The target was a bacterial protein, proteinase inhibitor I4 serpin.

Target sequence: MMLLISCANATGAKHNPLDAFPEAKEGMQRFVISLPGKQGSEEESLKVELIVGKEMLTDGVNRVRLANTIEARTLRGWGYSYYEVTGSSQVMSTLMAPPEGAPKVKQFVTGAPVLIRYNSRLPIVAYVPAGLELRYRVWHAAETFGKATEK

Starting minibinder sequence: DDFAANGERGVKIRDDGDDGDEPIDLGRFRPDPGNPALNREFRRRLRRASRLLERFFRDPRNIQRLAREVRREARAAQRWAKRNGFKQRPRRQ

Structure prediction before any mutation:
């Protein structure tokens, strides 16, 4: 149920599709992504990448990552999926010596991404610790397949 | 200079606004020129921690478990270095 109807008639107002999902608990944020509908089978060639992270200064040389993970959950009684971010937001980093005089850079330091199906019929609902951001992007597969060569 | 400046890999775990565990920075330790046996042992511990960290970066299915293992190994190495009198660069405030 992706459509919100702002006008109500005497005979029927549609429910907010988020009513089935609980409010965020203390220290958590609830984020919602509503994907635009696509024609025909187009959504089958799309995927959605989700990442969580935070902006911070880094040396730009070392690898950095959060230990958070994005976990898929099922809403009991409804069968809808939602996502929960768990784990520590401590930053894990390698320690190569940066070049002398190298400036610090602003970086969006993330946990590992997840890749989920594009389904515009349902909202993507994610519960994320305060202080982290949820970001997403859409992946596009080519429409045609290449053929393998026998060797 | 320190082990990191001499090409050794290290592990850093930042407590970025989290009131949790003490930060870990294995790259702040300096070799003791008077004790090559201790330097060799610390390098072995550094390499162990770094191999676990590489697995943490490569294995998306075990991120939280590997993070705990990296932290445990790196903290043990840091405590060992302190007990054996290794000097560190000062931490900035």
């Amino acid at each position: 149920m992706m459509l919100l109807i702002s006008c109500a008639n005497a005979t029927g107002a549609k429910h907010n599709p988020l009513d089935a999902f609980p409010e965020a608990k203390e220290g958590m944020q609830r984020f919602v992504i509503s994907l635009p509908g696509k024609q025909g089978s187009e959504e089958e060639s799309l995927k959605v990448e989700l990442i969580v992270g935070k902006e911070m200064l880094t040396d730009g040389v070392n690898r950095v990552r959060l230990a958070n993970t994005i976990e898929a959950r099922t809403l009991r009684g409804w069968g809808y999926s939602y996502y929960e971010v768990t784990g520590s937001s401590q930053v894990m980093s390698t320690l190569m010596a940066p070049p002398e005089g190298a400036p610090k850079v602003k970086q969006f330091v993330t946990g590992a991404p997840v890749l989920i199906r594009y389904n515009s019929r349902l909202p993507i609902v994610a519960y994320v610790p305060a202080g982290l951001e949820l970001r997403y992007r859409v992946w596009h597969a080519a429409e045609t397949f290449g053929k393998a060569t026998e060797k | 200079d320190d082990f990191a400046a001499n090409g050794e890999r290290g592990v850093k775990i930042r407590d970025d606004g989290d009131d949790g565990d003490e930060p870990i920075d294995l790259g702040r330790f300096r070799p003791d020129p008077g004790n090559p046996a201790l330097n060799r042992e610390f390098r072995r511990r550094l390499r162990r921690a770094s191999r676990l960290l590489e697995r943490f970066f490569r294995d998306p299915r075990n991120i939280q478990r590997l993070a705990r293992e990296v932290r445990r190994e790196a903290r043990a190495a840091q405590r060992w270095a302190k007990r054996n009198g290794f000097k560190q660069r000062p931490r900035r405030q």

All structures and outcomes here were computed predictions, and binding was never measured.

## Trial 1: Glu22Gly + Val70Ile

Glu22, in a binder loop, had no lasting contact with the target, while Val70 in helix 2 rested against target Met92. The design ranked better than the start and became the parent for subsequent changes. Gly22 made no steady contact either, and Ile70 only grazed Met92. The contacts did not explain the gain, and neither change was tested alone.

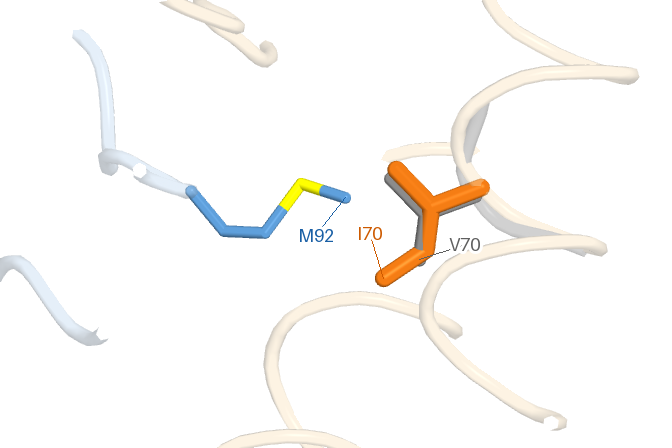
Val70Ile beside target Met92, with the old side chain in gray, the new one in orange and the target in blue. In every panel, a dashed line is a polar contact in that particular model; only those that persist from model to model count as bonds in the text.

## Trial 2: Arg14Ile

Arg14, in the binder's strand 1, lay against target Met56, hydrogen-bonded to the backbone of target Leu57 and paired backbone to backbone with target Val91. Predicted binding was stronger with isoleucine, and the change was kept. Ile14 gave up the Leu57 bond but held the pairing and touched both Met56 and Val91. A branched, strand-favoring hydrophobic residue probably suited this nonpolar patch better than a flexible, charged one.

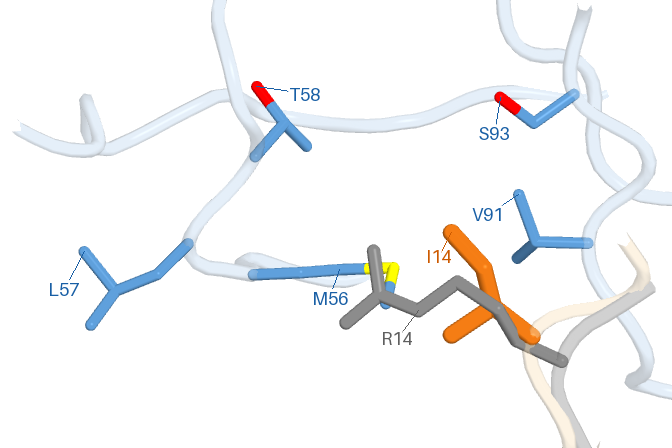
Arg14Ile with target Met56, Leu57 and Val91.

## Trial 3: Gly10Thr

Gly10 sat in the loop before strand 1, just brushing target Ser93 and Leu95. Threonine brought a large predicted loss and was dropped. Thr10 made only faint contact with Leu95, and binder Lys12 no longer leaned on Ser93. These small shifts explained little; the loop may have needed a backbone shape that glycine adopts more easily.

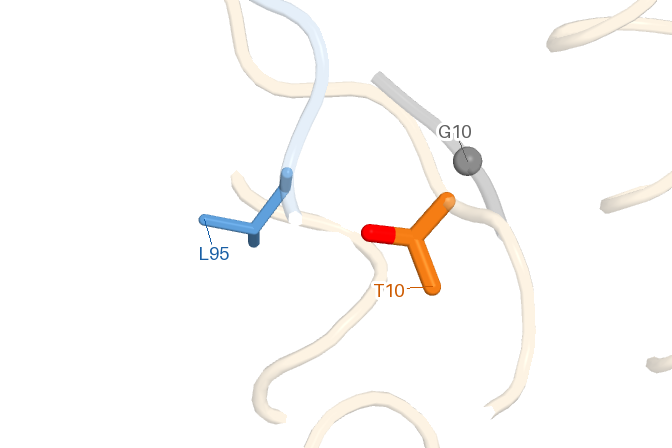
Gly10Thr near target Leu95.

## Trial 4: Pro23Val

Pro23 was a binder loop residue with no persistent target contact. The variant ranked about level with the parent, which was retained. Val23 did not engage the target either, suggesting that the position mattered little. Binder Lys12 again eased away from target Ser93, so that packing seemed dispensable.

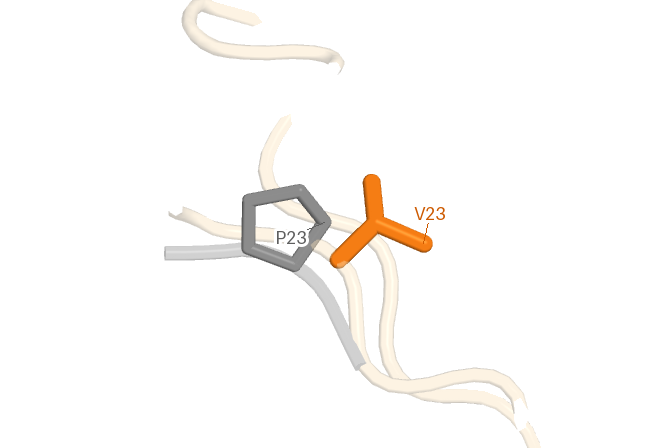
Pro23Val, with no target residue near enough to draw.

## Trial 5: Val11Tyr + Leu53Ile

The binder's loop residue Val11 skimmed target Ser93 and Leu95, and Leu53 in helix 1 sat against target Thr94. The result was a far poorer predicted binder and was set aside. Tyr11 settled onto Leu95 and Ile53 still met Thr94, so the contacts offered no clear cause. Either the bulky ring or isoleucine's branching close to the helix backbone could have been responsible.

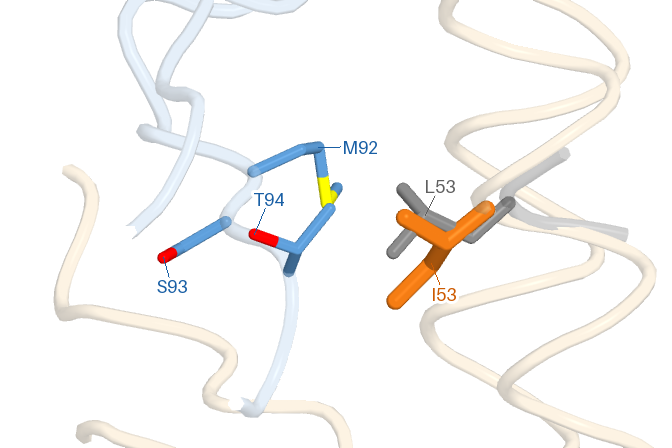
Leu53Ile with target Met92, Ser93 and Thr94.

## Trial 6: Ile14Tyr

In the parent, Ile14 touched target Met56 and Val91 and paired with the Val91 backbone. Predicted binding was essentially unchanged with tyrosine, so isoleucine stayed. Tyr14 preserved those contacts and also reached target Ser93. The site apparently accepted nonpolar surface of either shape, without rewarding extra size.

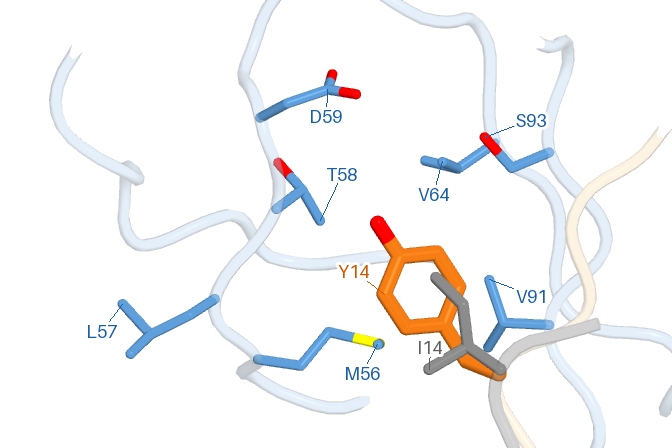
Ile14Tyr among target Met56, Val91 and Ser93.

## Trial 7: Asp16Ser

Asp16, in the binder loop after strand 1, lay against target Lys54 and formed a salt bridge with it. There was no appreciable predicted gain or loss, and the parent stood. Ser16 had only glancing contact with target Lys54 and Ser89. The salt bridge probably contributed little, as is common where water competes for the charges.

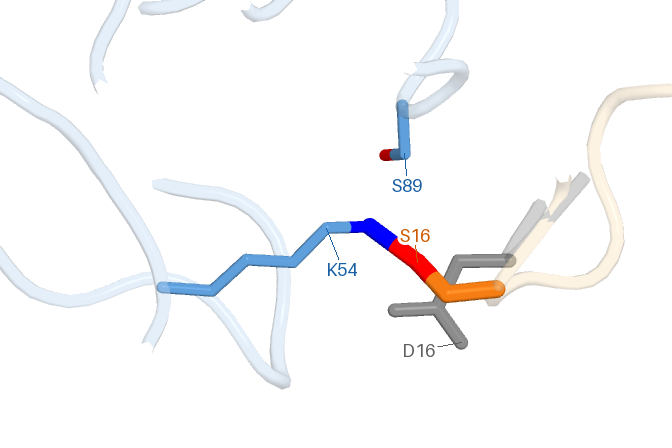
Asp16Ser near target Lys54 and Ser89.

## Trial 8: Phe56Leu + Ala67Gly

Phe56 in helix 1 lay across target Arg65, Ala67 and Met92. The binder's own Ala67, in helix 2, lightly touched target Ala67 and Met92. The modelled interface deteriorated sharply, and both changes were discarded.

Leu56 no longer reached target Ala67, and binder Phe57 lost its backbone hydrogen bond to Arg65, although the Gly67 backbone gained one to target Gln90. Binder Ile13 also came off Met92. Leucine may have underfilled the ring's space, or glycine may have loosened its helix.

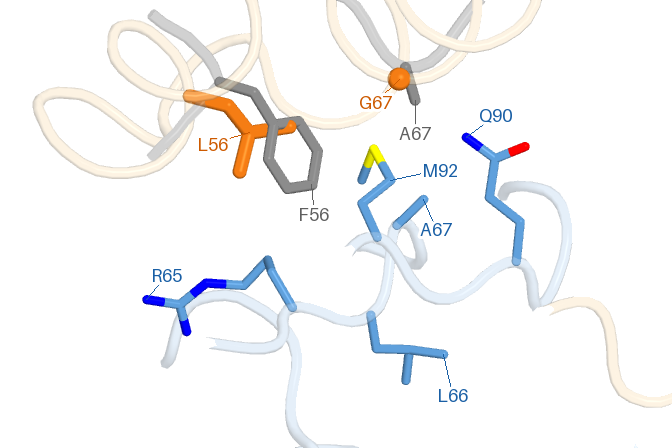
Phe56Leu + Ala67Gly with target Arg65, Ala67, Gln90 and Met92.

## Trial 9: Val11Trp + Arg71Thr

Binder Val11 was in marginal contact with target Ser93 and Leu95, while Arg71 in helix 2 lay along target Gln90 and hydrogen-bonded to it. This pair ranked far worse than the parent and was not kept. Trp11 only skirted the target despite its size, and Thr71 retained a bond to Gln90 without the packing. Poorly accommodated bulk and the shorter reach of threonine were both plausible causes.

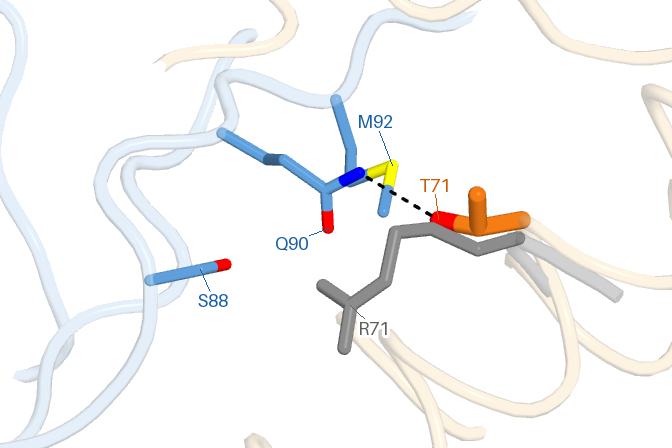
Arg71Thr with target Ser88, Gln90 and Met92.

## Trial 10: Asp15Trp + Leu53Tyr

Asp15 in strand 1 rested on target Gln90, and binder Leu53 on target Thr94. Predicted binding became much weaker, leaving the parent in place. Trp15 hardly met Gln90. Tyr53 spread over target Met92, Ser93 and Thr94 and hydrogen-bonded to the target backbone at Arg63 and Met92.

Meanwhile, binder Phe57 lost its contact with target Val64 and its backbone bond to target Arg65. Tyrosine may have gained its contacts by displacing this neighbor, though tryptophan could also have caused the loss.

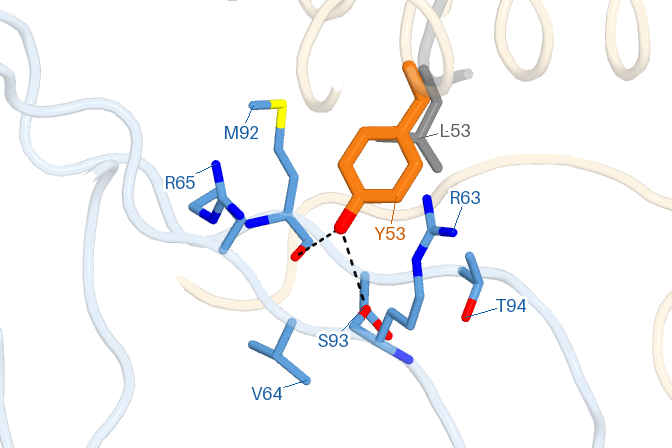
Leu53Tyr with target Arg63 to Arg65 and Met92 to Thr94.

## Trial 11: Arg9Val + Val11Tyr

Both binder residues lay in the loop before strand 1, where Arg9 brushed target Leu95 and Val11 brushed target Ser93 and Leu95. A large predicted loss followed, and the pair was rejected. Val9 had no stable contact, Tyr11 stayed peripheral, and binder Arg71 lost its hydrogen bond to target Gln90. The recurring losses with an aromatic residue at position 11 suggested a poor fit, although a second change always accompanied it.

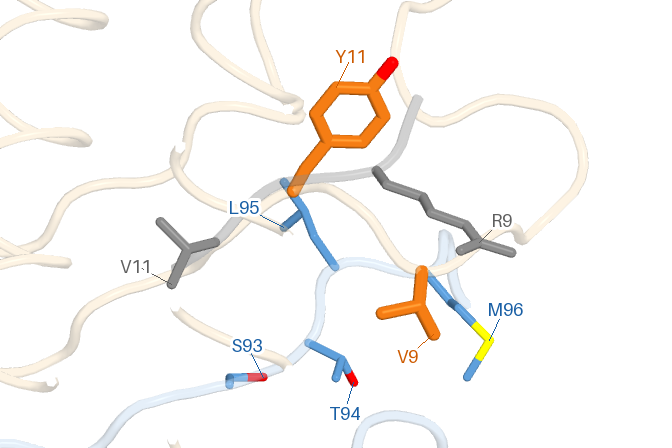
Arg9Val + Val11Tyr beside target Ser93 to Met96.

## Trial 12: Leu53Gln

Binder Leu53, which sat against target Thr94, was here changed alone. Glutamine made a much poorer predicted binder, so leucine remained. Gln53 traded the Thr94 packing for a hydrogen bond to the backbone of target Ser93. Elsewhere, target Gln90 lost its contact with binder Ile13 and its bond to binder Arg71. The site likely needed leucine's nonpolar fit, with the new bond failing to repay the cost of stripping water from an amide.

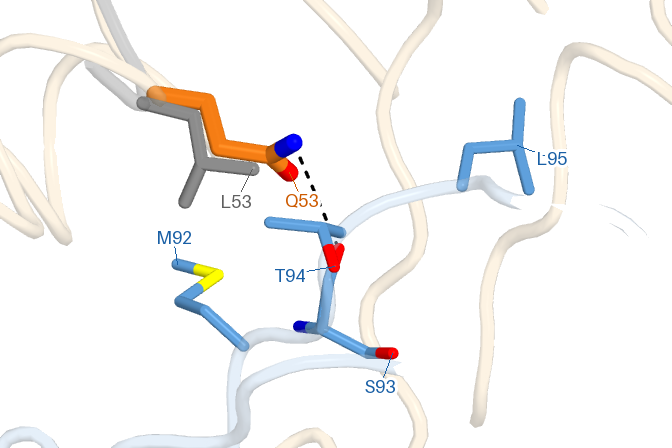
Leu53Gln with target Met92 to Leu95.

## Trial 13: Asp15Asn + Asp16Ala

Binder Asp15 touched target Gln90, and binder Asp16 held the salt bridge to target Lys54. The modelled interface improved, and this design became the parent. Asn15 hydrogen-bonded to Gln90, and the Ala16 backbone to Lys54. Binder Ala16 and Gly17 both bonded backbone to backbone with target Ser89, while binder Leu53 gained contact with target Met92.

Removing the adjacent negative charges may have let the chain lie closer and extend its pairing with the target. Neither change could be credited alone, and removing only the Asp16 charge, with serine, had been neutral.

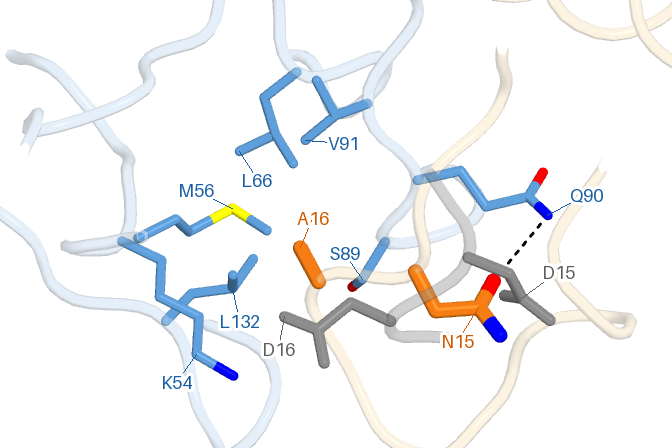
Asp15Asn + Asp16Ala with target Lys54, Ser89 and Gln90.

## Trial 14: Gln64His + Arg92Leu

Gln64 in helix 2 hydrogen-bonded to target Thr69 and Thr86, including the Thr86 backbone, and lay against target Gly87. Arg92, near the binder's end, grazed target Pro98. The variant ranked worse and was not carried forward.

His64 bonded to target Thr69, Glu71 and Thr86 but lacked the backbone bond and the Gly87 contact, and Leu92 had no steady partner. The bonds from binder Asn15 and Ala16 also disappeared. A rigid ring may have shifted how the binder sat, though its effect was not separated from that of Leu92.

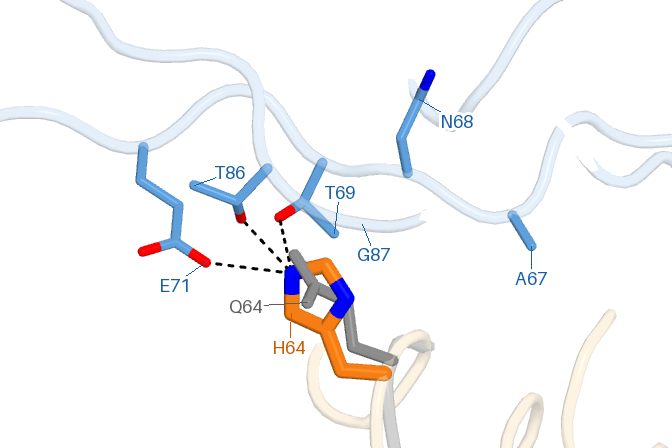
Gln64His with target Thr69, Glu71, Thr86 and Gly87.

## Trial 15: Lys12Glu

Lys12 in strand 1 paired through its backbone with target Ser93. With the charge reversed, predicted binding was far weaker, and lysine was retained. Glu12 kept the pairing, while binder Ile70 lost its packing against target Met92. The local contacts did not account for so large an effect, which may have involved longer-range electrostatics.

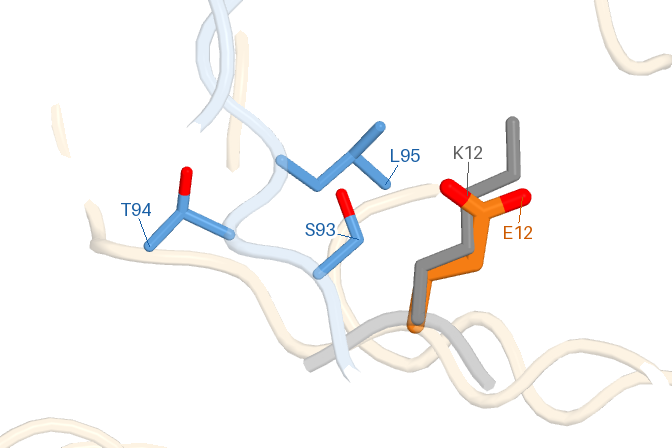
Lys12Glu beside target Ser93, Thr94 and Leu95.

## The final design

The best design came from trial 13 and carried Arg14Ile + Asp15Asn + Asp16Ala + Glu22Gly + Val70Ile. It ranked far better than the start, and its interface was predicted with confidence.

Final sequence: DDFAANGERGVKIINAGDDGDGPIDLGRFRPDPGNPALNREFRRRLRRASRLLERFFRDPRNIQRLAREIRREARAAQRWAKRNGFKQRPRRQ

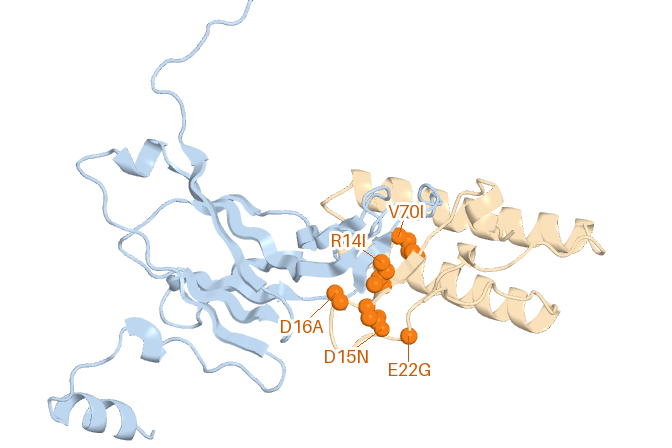
The final complex, with the target in pale blue, the binder in pale orange and side chains that differ from the start as orange spheres.

## What the predictions favored

The predictions favored a binder strand and adjoining loop that paired with the target backbone at Ser89, Val91 and Ser93. Along this binder segment, Ile13 covered target Gln90 and Met92, and position 14 did best with isoleucine or tyrosine beside target Val91. Neutral Asn15 and small Ala16 together were preferred to aspartates, even at the cost of a salt bridge.

The helices supplied a nonpolar face around target Met92 and Ala67, made of binder Leu53, Phe56, Ile63 and Ile70, with Phe57 against target Arg63 to Arg65. Long polar side chains completed it, binder Gln64 bonding to target Thr69 and Thr86, and binder Arg71 to target Gln90. Ile13, Phe57 and Ile63 were never varied, so their roles rested on modelled contacts alone.

The clearest things to avoid in the binder were threonine in place of Gly10, a negative charge at position 12 and polar glutamine at 53. Aromatic residues at 11, tryptophan at 15, other replacements for Leu53, histidine at 64 and smaller side chains at 56, 67 or 71 were also suspect, but appeared only in paired changes. Added contacts did not ensure a predicted gain, particularly when existing ones were disturbed.